The target was the sulfurtransferase TusA from Hyphomicrobiales.

Target sequence: MTDETALDLDLSGLKCPLPVLRTAKALRGLPEGARLRVSCTDPMAAIDIPNLVRETGDRLDATERDGPLLRFTIRRGGAGPDPAG

Starting antibody Fv, numbered sequentially along each chain: VH: QVQLVQSGGEVKKPGASVKVSCKASGYISEDDLISWVRQAPGQGLEWMGWITPLIDLKKYAQKVQGRVSMTIDTHTSTANMELRSLRSDDTAVYYCAKGDVWDYVDDDEDSEEVWGQGTTVTVSS VL: DVVMTQSPLSLPVTLGQPASISCRSSQSLLDSDSNNLLSWFQQRPGQSPRRLIYKASNRDSGVPDRFSGSGSGTDFTLKISRVEAEDVGVYYCMQELHLPYTFGGGTKVEIK

Here is the predicted structure of the unmutated complex.
């Protein structure tokens, strides 16, 4: 039995640049393979968080939108590329 | 003690561009935040923007959006700010400041922000 | 833009006495992590600004402990417990929560 380390981070109400900075800090504290799910309401997060994940070499597994709510699922330490087809 | 040394003062005509450099005596790391602030003669302080190498994140004040570019060259430990299409109301002393990007999110001890000496830019026809 | 209103605009002080500077924000500076993103700066005559306080109450490294910051939300105060001659200058608050970041208009501290 294994539990994947997972963290939910609610950044609703925070404005640029705080969502991306809080996400970066959270990722630094997570072990490789951990999953981080981030909720934001600042529309700039749709640009900043994917850019952050690309720069850190982590993996963006999902992006979801429900009205003003943006949700990102990120895997820590996913430096490899998408699996080859 | 980290120091920031800025480029010398400049006199420009309206419509020209200016590039102000800001060299750190140490390294500029991904944890650093370089802010640019200006002060028109006899006036208060006006934030222009900041840049962090953490994710190549740049934020500019709307008032100068479209006319300003900020960059960091980590090899030379130099931050640059270019302001284009100069107007007479861009006459000011331009400051760079170096701080810790994590000050926004952490309460770590002994935070420090260091300022350059300022660069006077005069725009006159 | 968030308007930062400082009072007083001019503050004549007596050496050795306390001084207090007020800063009011047109919007709350309290973020969802309970941090107040308000900084205080000192600019001595002819010098670059110097940060004294960040996040309302944290002193920057090397800042004397006679400087203290307090407040939350929209109302903030910088206090100097015992004014010294080198404290002459203009003091600015700045909010760092709402882009673009904005400074107050300044408070000029001068010795009577």
């Amino acid at each position: 039995m294994t539990d994947e380390t997972a963290l939910d981070l609610d950044l609703s109400g925070l404005k640029c640049p705080l969502p991306v900075l809080r996400t970066a800090k959270a990722l630094r504290g997570l072990p490789e393979g951990a999953r981080l799910r981030v909720s934001c309401t600042d529309p700039m997060a749709a640009i900043d968080i994917p850019n952050l994940v690309r720069e850190t070499g982590d993996r963006l597994d999902a992006t979801e939108r429900d009205g003003p709510l943006l949700r990102f699922t990120i895997r820590r330490g996913g430096a490899g590329p998408d699996p080859a087809g | 003690q980290v120091q920031l040394v800025q480029s010398g003062g400049e006199v420009k005509k309206p419509g020209a561009s200016v590039k102000v450099s800001c060299k750190a005596s140490g390294y500029i790391s991904e944890d650093d935040l370089i802010s640019w602030v200006r002060q028109a003669p006899g006036q208060g302080l006006e934030w222009m923007g900041w840049i962090t190498p953490l994710i190549d994140l740049k934020k500019y004040a709307q008032k100068v959006q479209g006319r300003v570019s900020m960059t960091i060259d980590t090899h030379t430990s130099t931050a640059n700010m270019e302001l284009r299409s100069l107007r007479s109301d861009d006459t000011a002393v331009y400051y760079c400041a170096k701080g810790d990007v994590w000050d926004y999110v952490d309460d770590d001890e002994d935070s420090e922000e260091v300022w350059g000496q300022g660069t006077t830019v005069t725009v006159s026809s | 833009d968030v308007v930062m209103t400082q009072s007083p605009l001019s503050l004549p002080v007596t050496l050795g006495q306390p001084a207090s500077i007020s800063c009011r924000s047109s919007q709350s500076l309290l973020d969802s992590d309970s941090n107040n993103l308000l900084s205080w700066f000192q600019q001595r005559p002819g010098q670059s600004p110097r940060r004294l306080i960040y996040k309302a109450s944290n002193r920057d490294s090397g800042v004397p402990d006679r400087f203290s910051g307090s407040g939350s939300g929209t109302d903030f105060t910088l206090k100097i417990s015992r004014v010294e001659a080198e404290d002459v200058g203009v003091y600015y608050c700045m909010q760092e929560l709402h882009l673009p970041y904005t400074f107050g208009g300044g408070t000029k501290v001068e010795i009577k």

All structures and binding outcomes here were predicted computationally, not measured.

## Variant 1

VH Y104E + VL D33K replaced VH Tyr104, which lay against the target's Leu18 and Leu21, and VL Asp33, which formed a salt bridge with the target's Arg22. Predicted binding was reduced, so the starting Fv remained the working design. The pose shifted, VH Glu104 found no stable partner, and VL Lys33 only grazed target Asp10 and Ser12. Losing hydrophobic cover and putting a positive charge near arginine probably both hurt.

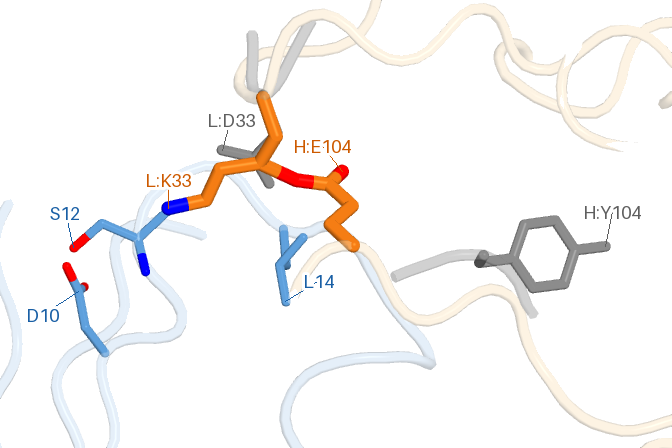
VL D33K + VH Y104E near target Asp10, Ser12 and Leu14, with the old binder overlaid on the new pose (old side chains gray, new orange, target blue). Only one of the repeated predictions is pictured each time, with dashes for its possible hydrogen bonds; the discussion ignores those that don't recur across predictions.

## Variant 2

In VH I55L + K59F, the outgoing isoleucine had touched target Val20, Leu52 and Glu55, and the lysine Cys16. Predicted binding was essentially unchanged, and neither substitution was kept. VH Leu55 lost target Val20 while VH Phe59 added Pro17, perhaps an even trade.

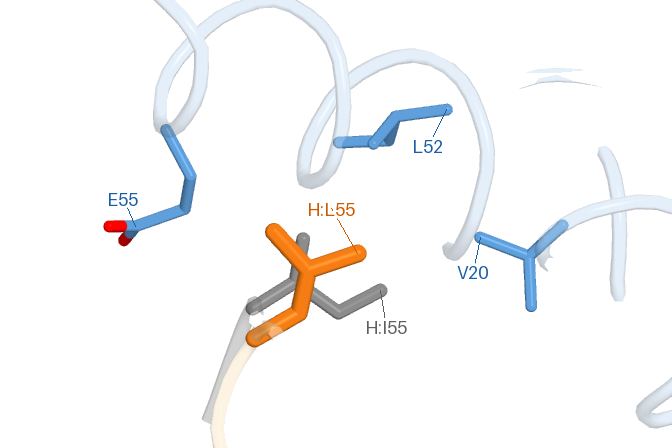
VH I55L with target Val20, Leu52 and Glu55.

## Variant 3

VL H98F + Y101L altered light contacts with target Lys15 and Pro17, respectively. The variant was a poorer predicted binder and was dropped. It had no reliable pose, and such marginal contacts did little to explain the loss.

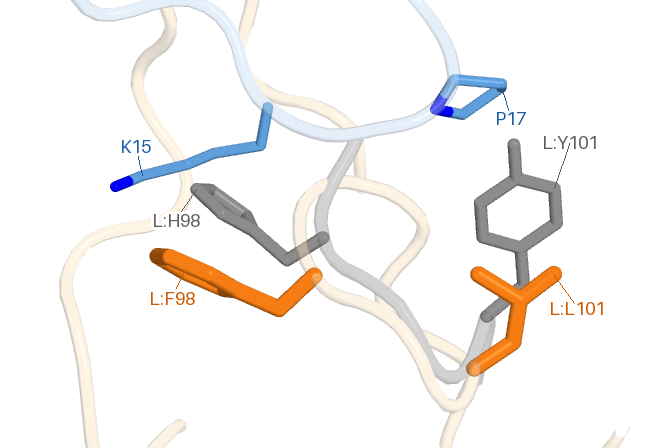
VL H98F + Y101L with target Lys15 and Pro17.

## Variant 4

VH L54D + VL D33W replaced a leucine that brushed target Leu21, Ala24 and Arg28, and the aspartate paired with Arg22. Predicted affinity decreased sharply, and the pair was discarded. The model could not place the Fv confidently. A charge beside the target's nonpolar residues may have been costly, though the bulky tryptophan could also have contributed.

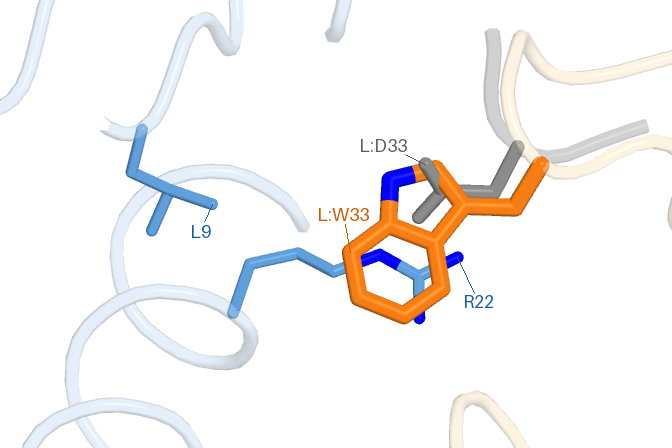
VL D33W near target Leu9 and Arg22, overlaid on the earlier design's pose.

## Variant 5

VH L54V + L57I came with VL L97A. VH Leu54 had grazed target Leu21, Ala24 and Arg28, VH Leu57 had grazed Pro17, Val20 and Asp48, and VL Leu97 had no regular partner. By the model, this variant was far less likely to bind, and it was set aside. No dependable pose emerged, leaving the cause unclear, although the shorter valine may have fallen short of the target.

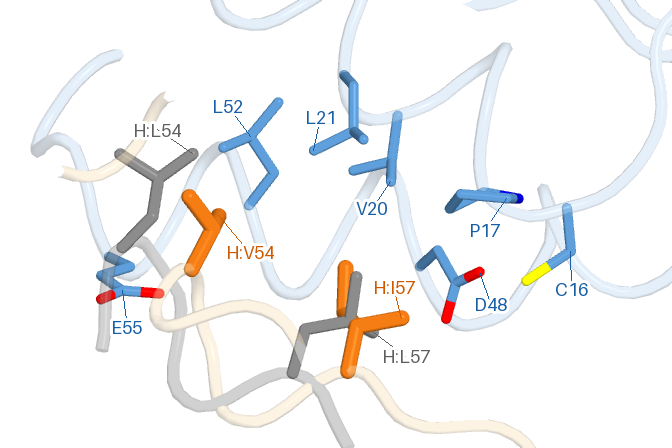
VH L57I + L54V with target Cys16, Pro17, Val20, Leu21, Asp48, Leu52 and Glu55.

## Variant 6

VH L57V + V105E changed the same leucine, along with a valine that rested on target Leu21 and Arg22 and hydrogen-bonded to Arg22 through the backbone. Predicted binding was greatly reduced, so the working design stood. The pose was uncertain. Despite the basic residues nearby, glutamate was probably a poor replacement for nonpolar contact with target Leu21, and shortening VH Leu57 may have added to the cost.

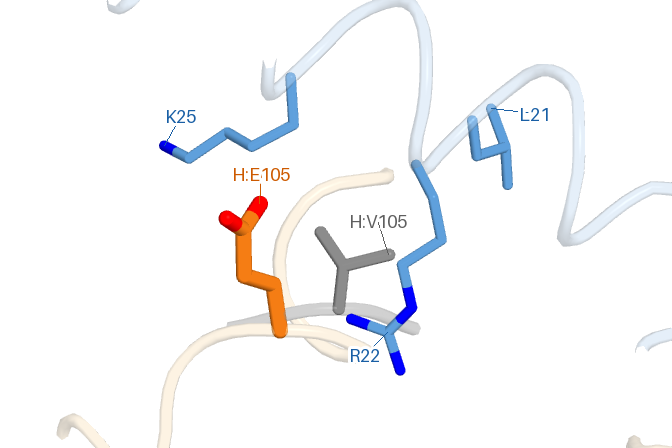
VH V105E near target Leu21, Arg22 and Lys25, overlaid on the earlier design's pose.

## Variant 7

VH I55W was combined with VL L37P + Y101R. VH Ile55 had sat against target Val20, Leu52 and Glu55, while the VL residues skimmed Leu18 and Pro17, respectively. The result was a much poorer predicted binder and was not kept. With no trustworthy pose, crowding by tryptophan, loop distortion by proline and the added charge were all possible causes.

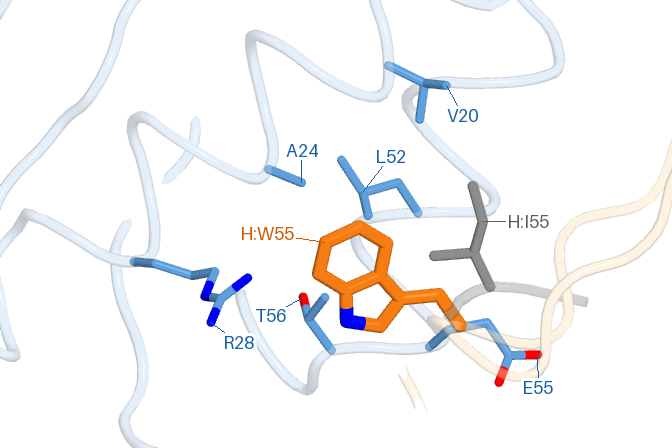
VH I55W with target Val20, Ala24, Arg28, Leu52, Glu55 and Thr56.

## Variant 8

VH L54F + VL H98D replaced the leucine loosely touching target Leu21, Ala24 and Arg28, and the histidine at the edge of Lys15. Predicted affinity increased, and this became the working design. VH Phe54 settled onto target Leu21, Ala24 and Leu52, and VL Asp98 formed a salt bridge with Lys15. Fuller hydrophobic packing and the new charge pair apparently outweighed losses elsewhere, including the salt bridge from VH Asp31 to target Arg28.

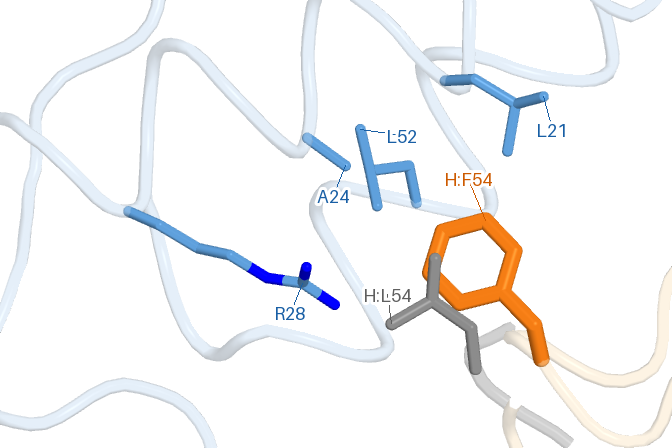
VH L54F with target Leu21, Ala24, Arg28 and Leu52.

## Variant 9

VH F54Y + K59V changed the new phenylalanine and a lysine that now touched target Cys16 and Met44 and paired with Asp48. The model rated the variant less likely to bind, and it was dropped. VH Tyr54 kept the ring's contacts, but VH Val59 had no lasting ones. Valine's short reach was a plausible cause, though a penalty from the tyrosine hydroxyl could not be excluded.

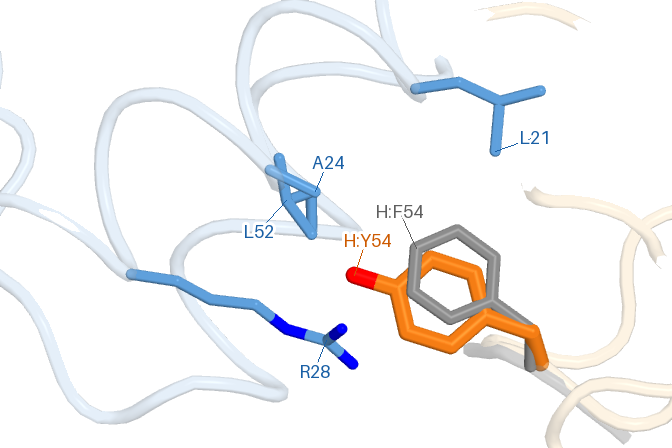
VH F54Y with target Leu21, Ala24, Arg28 and Leu52.

## Variant 10

VL D33Y + L97Y replaced an aspartate that touched target Leu14 and paired with Arg22, and a leucine that brushed Lys15. Predicted binding improved, and both substitutions entered the working design. VL Tyr33 lay across target Leu11, Leu14 and Arg22, whereas VL Tyr97 only skimmed Gly13 and Lys15. A ring covering the leucines and the arginine side chain may have been worth more than the salt bridge, although neither substitution was tested alone.

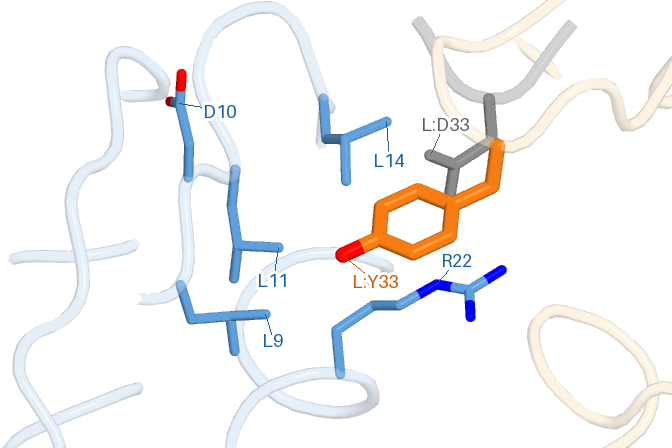
VL D33Y with target Leu9, Asp10, Leu11, Leu14 and Arg22.

## Variant 11

Before VH F54N + I55L, the phenylalanine covered target Val20, Leu21, Ala24 and Leu52, and the isoleucine met Val20, Asp48, Leu52 and Glu55. Predicted affinity decreased, and the working design was retained. VH Asn54 made no persistent contact, and VH Leu55 touched only lightly. Since I55L had been tolerated in variant 2, the small polar asparagine was the likelier cause.

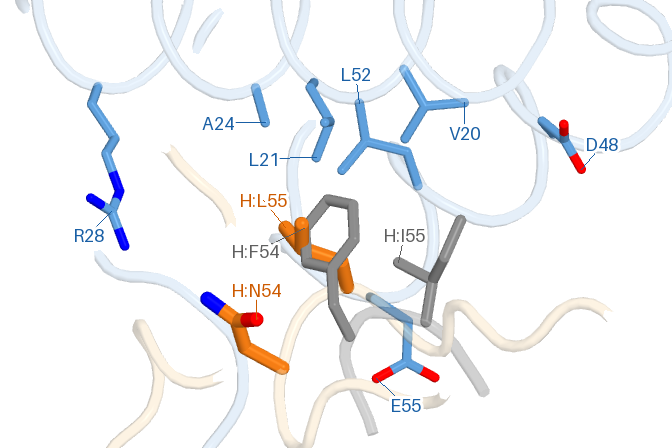
VH I55L + F54N with target Val20, Leu21, Ala24, Arg28, Asp48, Leu52 and Glu55.

## Variant 12

VH F54I + L57I + V101L changed that same phenylalanine, the leucine grazing target Pro17, Val20 and Asp48, and a valine on Leu21. This was a poorer predicted binder and went no further. VH Ile57 met target Val20 and VH Leu101 kept Leu21, but VH Ile54 only brushed Ala24 and Arg28. Salt bridges gained with target Arg28 and Asp48 seemingly could not make up for the missing ring.

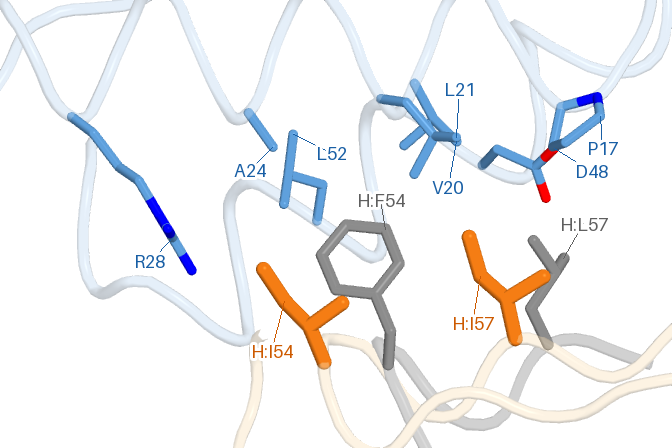
VH F54I + L57I with target Pro17, Val20, Leu21, Ala24, Arg28, Asp48 and Leu52.

## Variant 13

VL Y33D + D98H restored the starting residues in place of the tyrosine on target Leu11, Leu14 and Arg22 and the aspartate paired with Lys15. Predicted binding was reduced, so the reversions were not adopted. VL Asp33 regained its salt bridge with target Arg22 but left the leucines, and VL His98 offered Lys15 only a hydrogen bond. Either loss could have accounted for the decline.

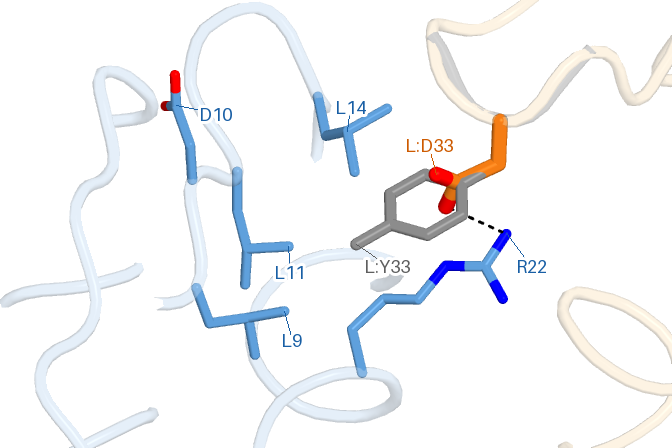
VL Y33D with target Leu9, Asp10, Leu11, Leu14 and Arg22.

## Variant 14

VH Y104F + D106I replaced the tyrosine on target Pro17, Leu18 and Leu21 and an aspartate salt-bridged to Lys25. Predicted affinity stayed about level, and the working design did not change. VH Phe104 held the same contacts, while VH Ile106 had no steady partner. Both the hydroxyl and the salt bridge appeared dispensable.

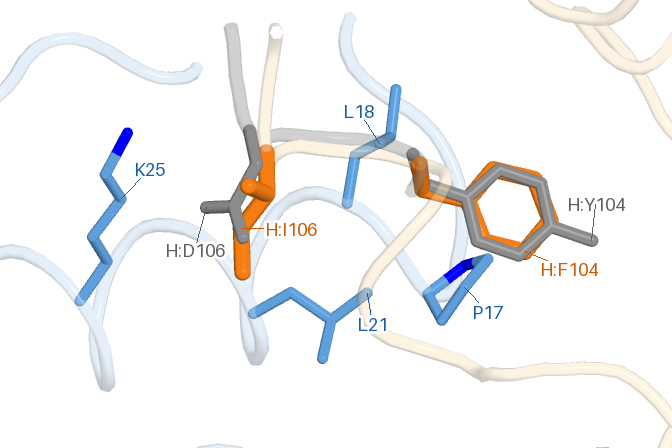
VH Y104F + D106I with target Pro17, Leu18, Leu21 and Lys25.

## Variant 15

VH Y104L + V105I changed that tyrosine and the neighboring valine, which touched target Leu21 and Arg22 and made a backbone hydrogen bond with Lys25. By the model, the variant was about as likely to bind, and it was not carried forward. VH Leu104 preserved the tyrosine's contacts, suggesting that nonpolar character mattered more than a ring. VH Ile105 extended its packing to target Lys25, while some contacts elsewhere loosened.

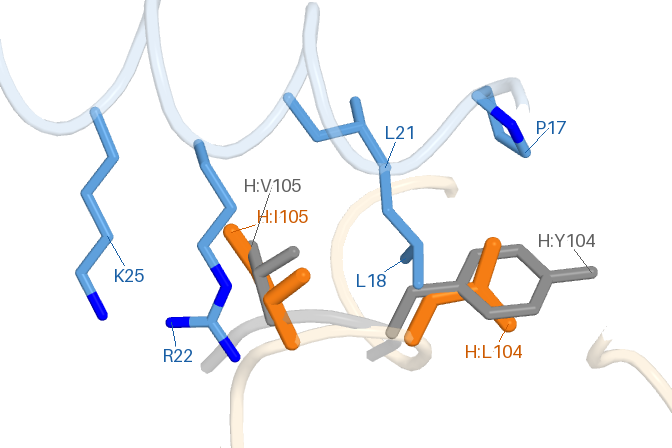
VH V105I + Y104L with target Pro17, Leu18, Leu21, Arg22 and Lys25.

## Variant 16

VH I55G + V101T was joined by VL Y97F. The isoleucine had contacted target Val20, Asp48, Leu52 and Glu55, the valine Leu21, and the tyrosine, faintly, Gly13 and Lys15. Predicted affinity decreased steeply, and the variant was discarded. VH Thr101 still met target Leu21 and VL Phe97 rested on Lys15, but VH Gly55 only grazed Glu55. Removing the isoleucine side chain probably did most of the damage.

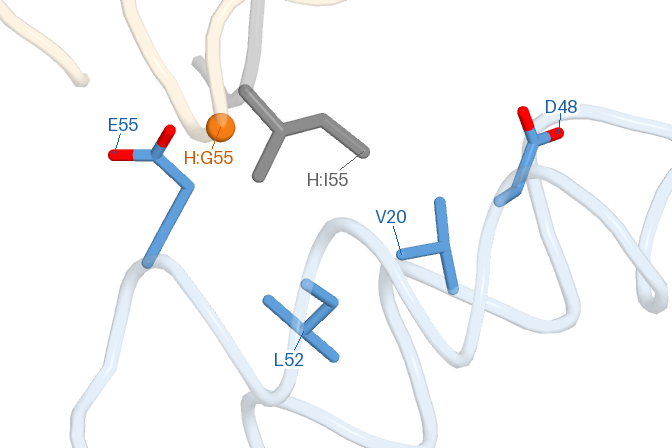
VH I55G with target Val20, Asp48, Leu52 and Glu55.

## Variant 17

VH L57M + D100S + V105I replaced the leucine skimming target Pro17, Val20 and Asp48, an aspartate with no stable contact, and the valine on Leu21 and Arg22. The variant was a better predicted binder and became the working design. VH Met57 lay against target Pro17 and Val20, VH Ile105 again reached Lys25, and VH Ser100 remained without a partner. Flexible methionine may have fitted where leucine sat loosely, but the gain could not be assigned to one substitution.

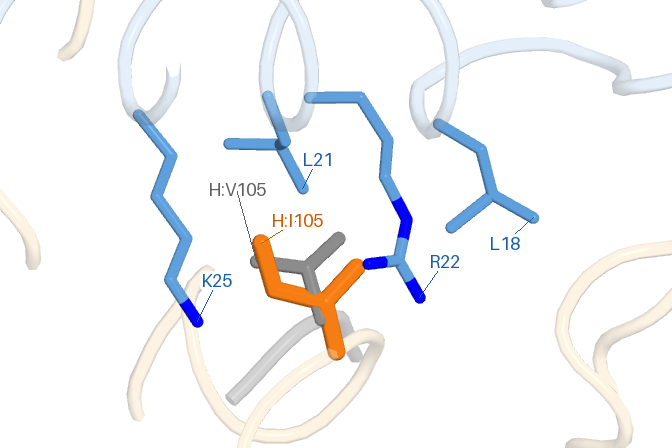
VH V105I with target Leu18, Leu21, Arg22 and Lys25.

## Final design

Variant 17 was the best overall, carrying VH L54F + L57M + D100S + V105I and VL D33Y + L97Y + H98D. It was a far better predicted binder than the starting Fv, with a confidently modelled interface.

Final sequence: VH: QVQLVQSGGEVKKPGASVKVSCKASGYISEDDLISWVRQAPGQGLEWMGWITPFIDMKKYAQKVQGRVSMTIDTHTSTANMELRSLRSDDTAVYYCAKGSVWDYIDDDEDSEEVWGQGTTVTVSS VL: DVVMTQSPLSLPVTLGQPASISCRSSQSLLDSYSNNLLSWFQQRPGQSPRRLIYKASNRDSGVPDRFSGSGSGTDFTLKISRVEAEDVGVYYCMQEYDLPYTFGGGTKVEIK

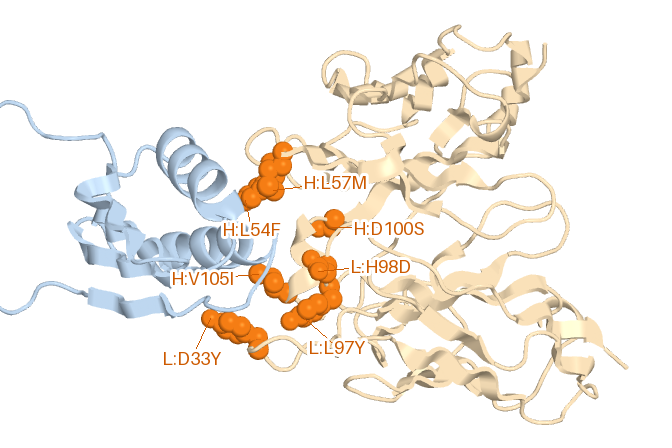
The final complex, with the target pale blue, the binder pale orange and side chains that differ from the start as orange spheres.

## What the predictions favored

The predictions favored hydrophobic coverage of target Pro17 and the helical surface of Leu18, Val20, Leu21, Ala24 and Leu52. The best design supplied it with phenylalanine at VH 54, isoleucine at VH 55 and 105, and methionine at VH 57, alongside the unvaried VH Trp50 and Trp102. At VH 104, tyrosine, phenylalanine and leucine all appeared to serve.

On the adjoining target loop, the favored combination was tyrosine at VL 33, spanning Leu11, Leu14 and the helical Arg22, and aspartate at VL 98, facing Lys15. Salt bridges to target Arg22, Lys25 and Arg28 seemed expendable.

The predictions disfavored variants with acidic residues at VH 54, 104 or 105, smaller side chains at VH 54, glycine or tryptophan at VH 55, valine at VH 57 or 59, and lysine or tryptophan at VL 33. Every substitution was tested alongside others, so these preferences remained inferences.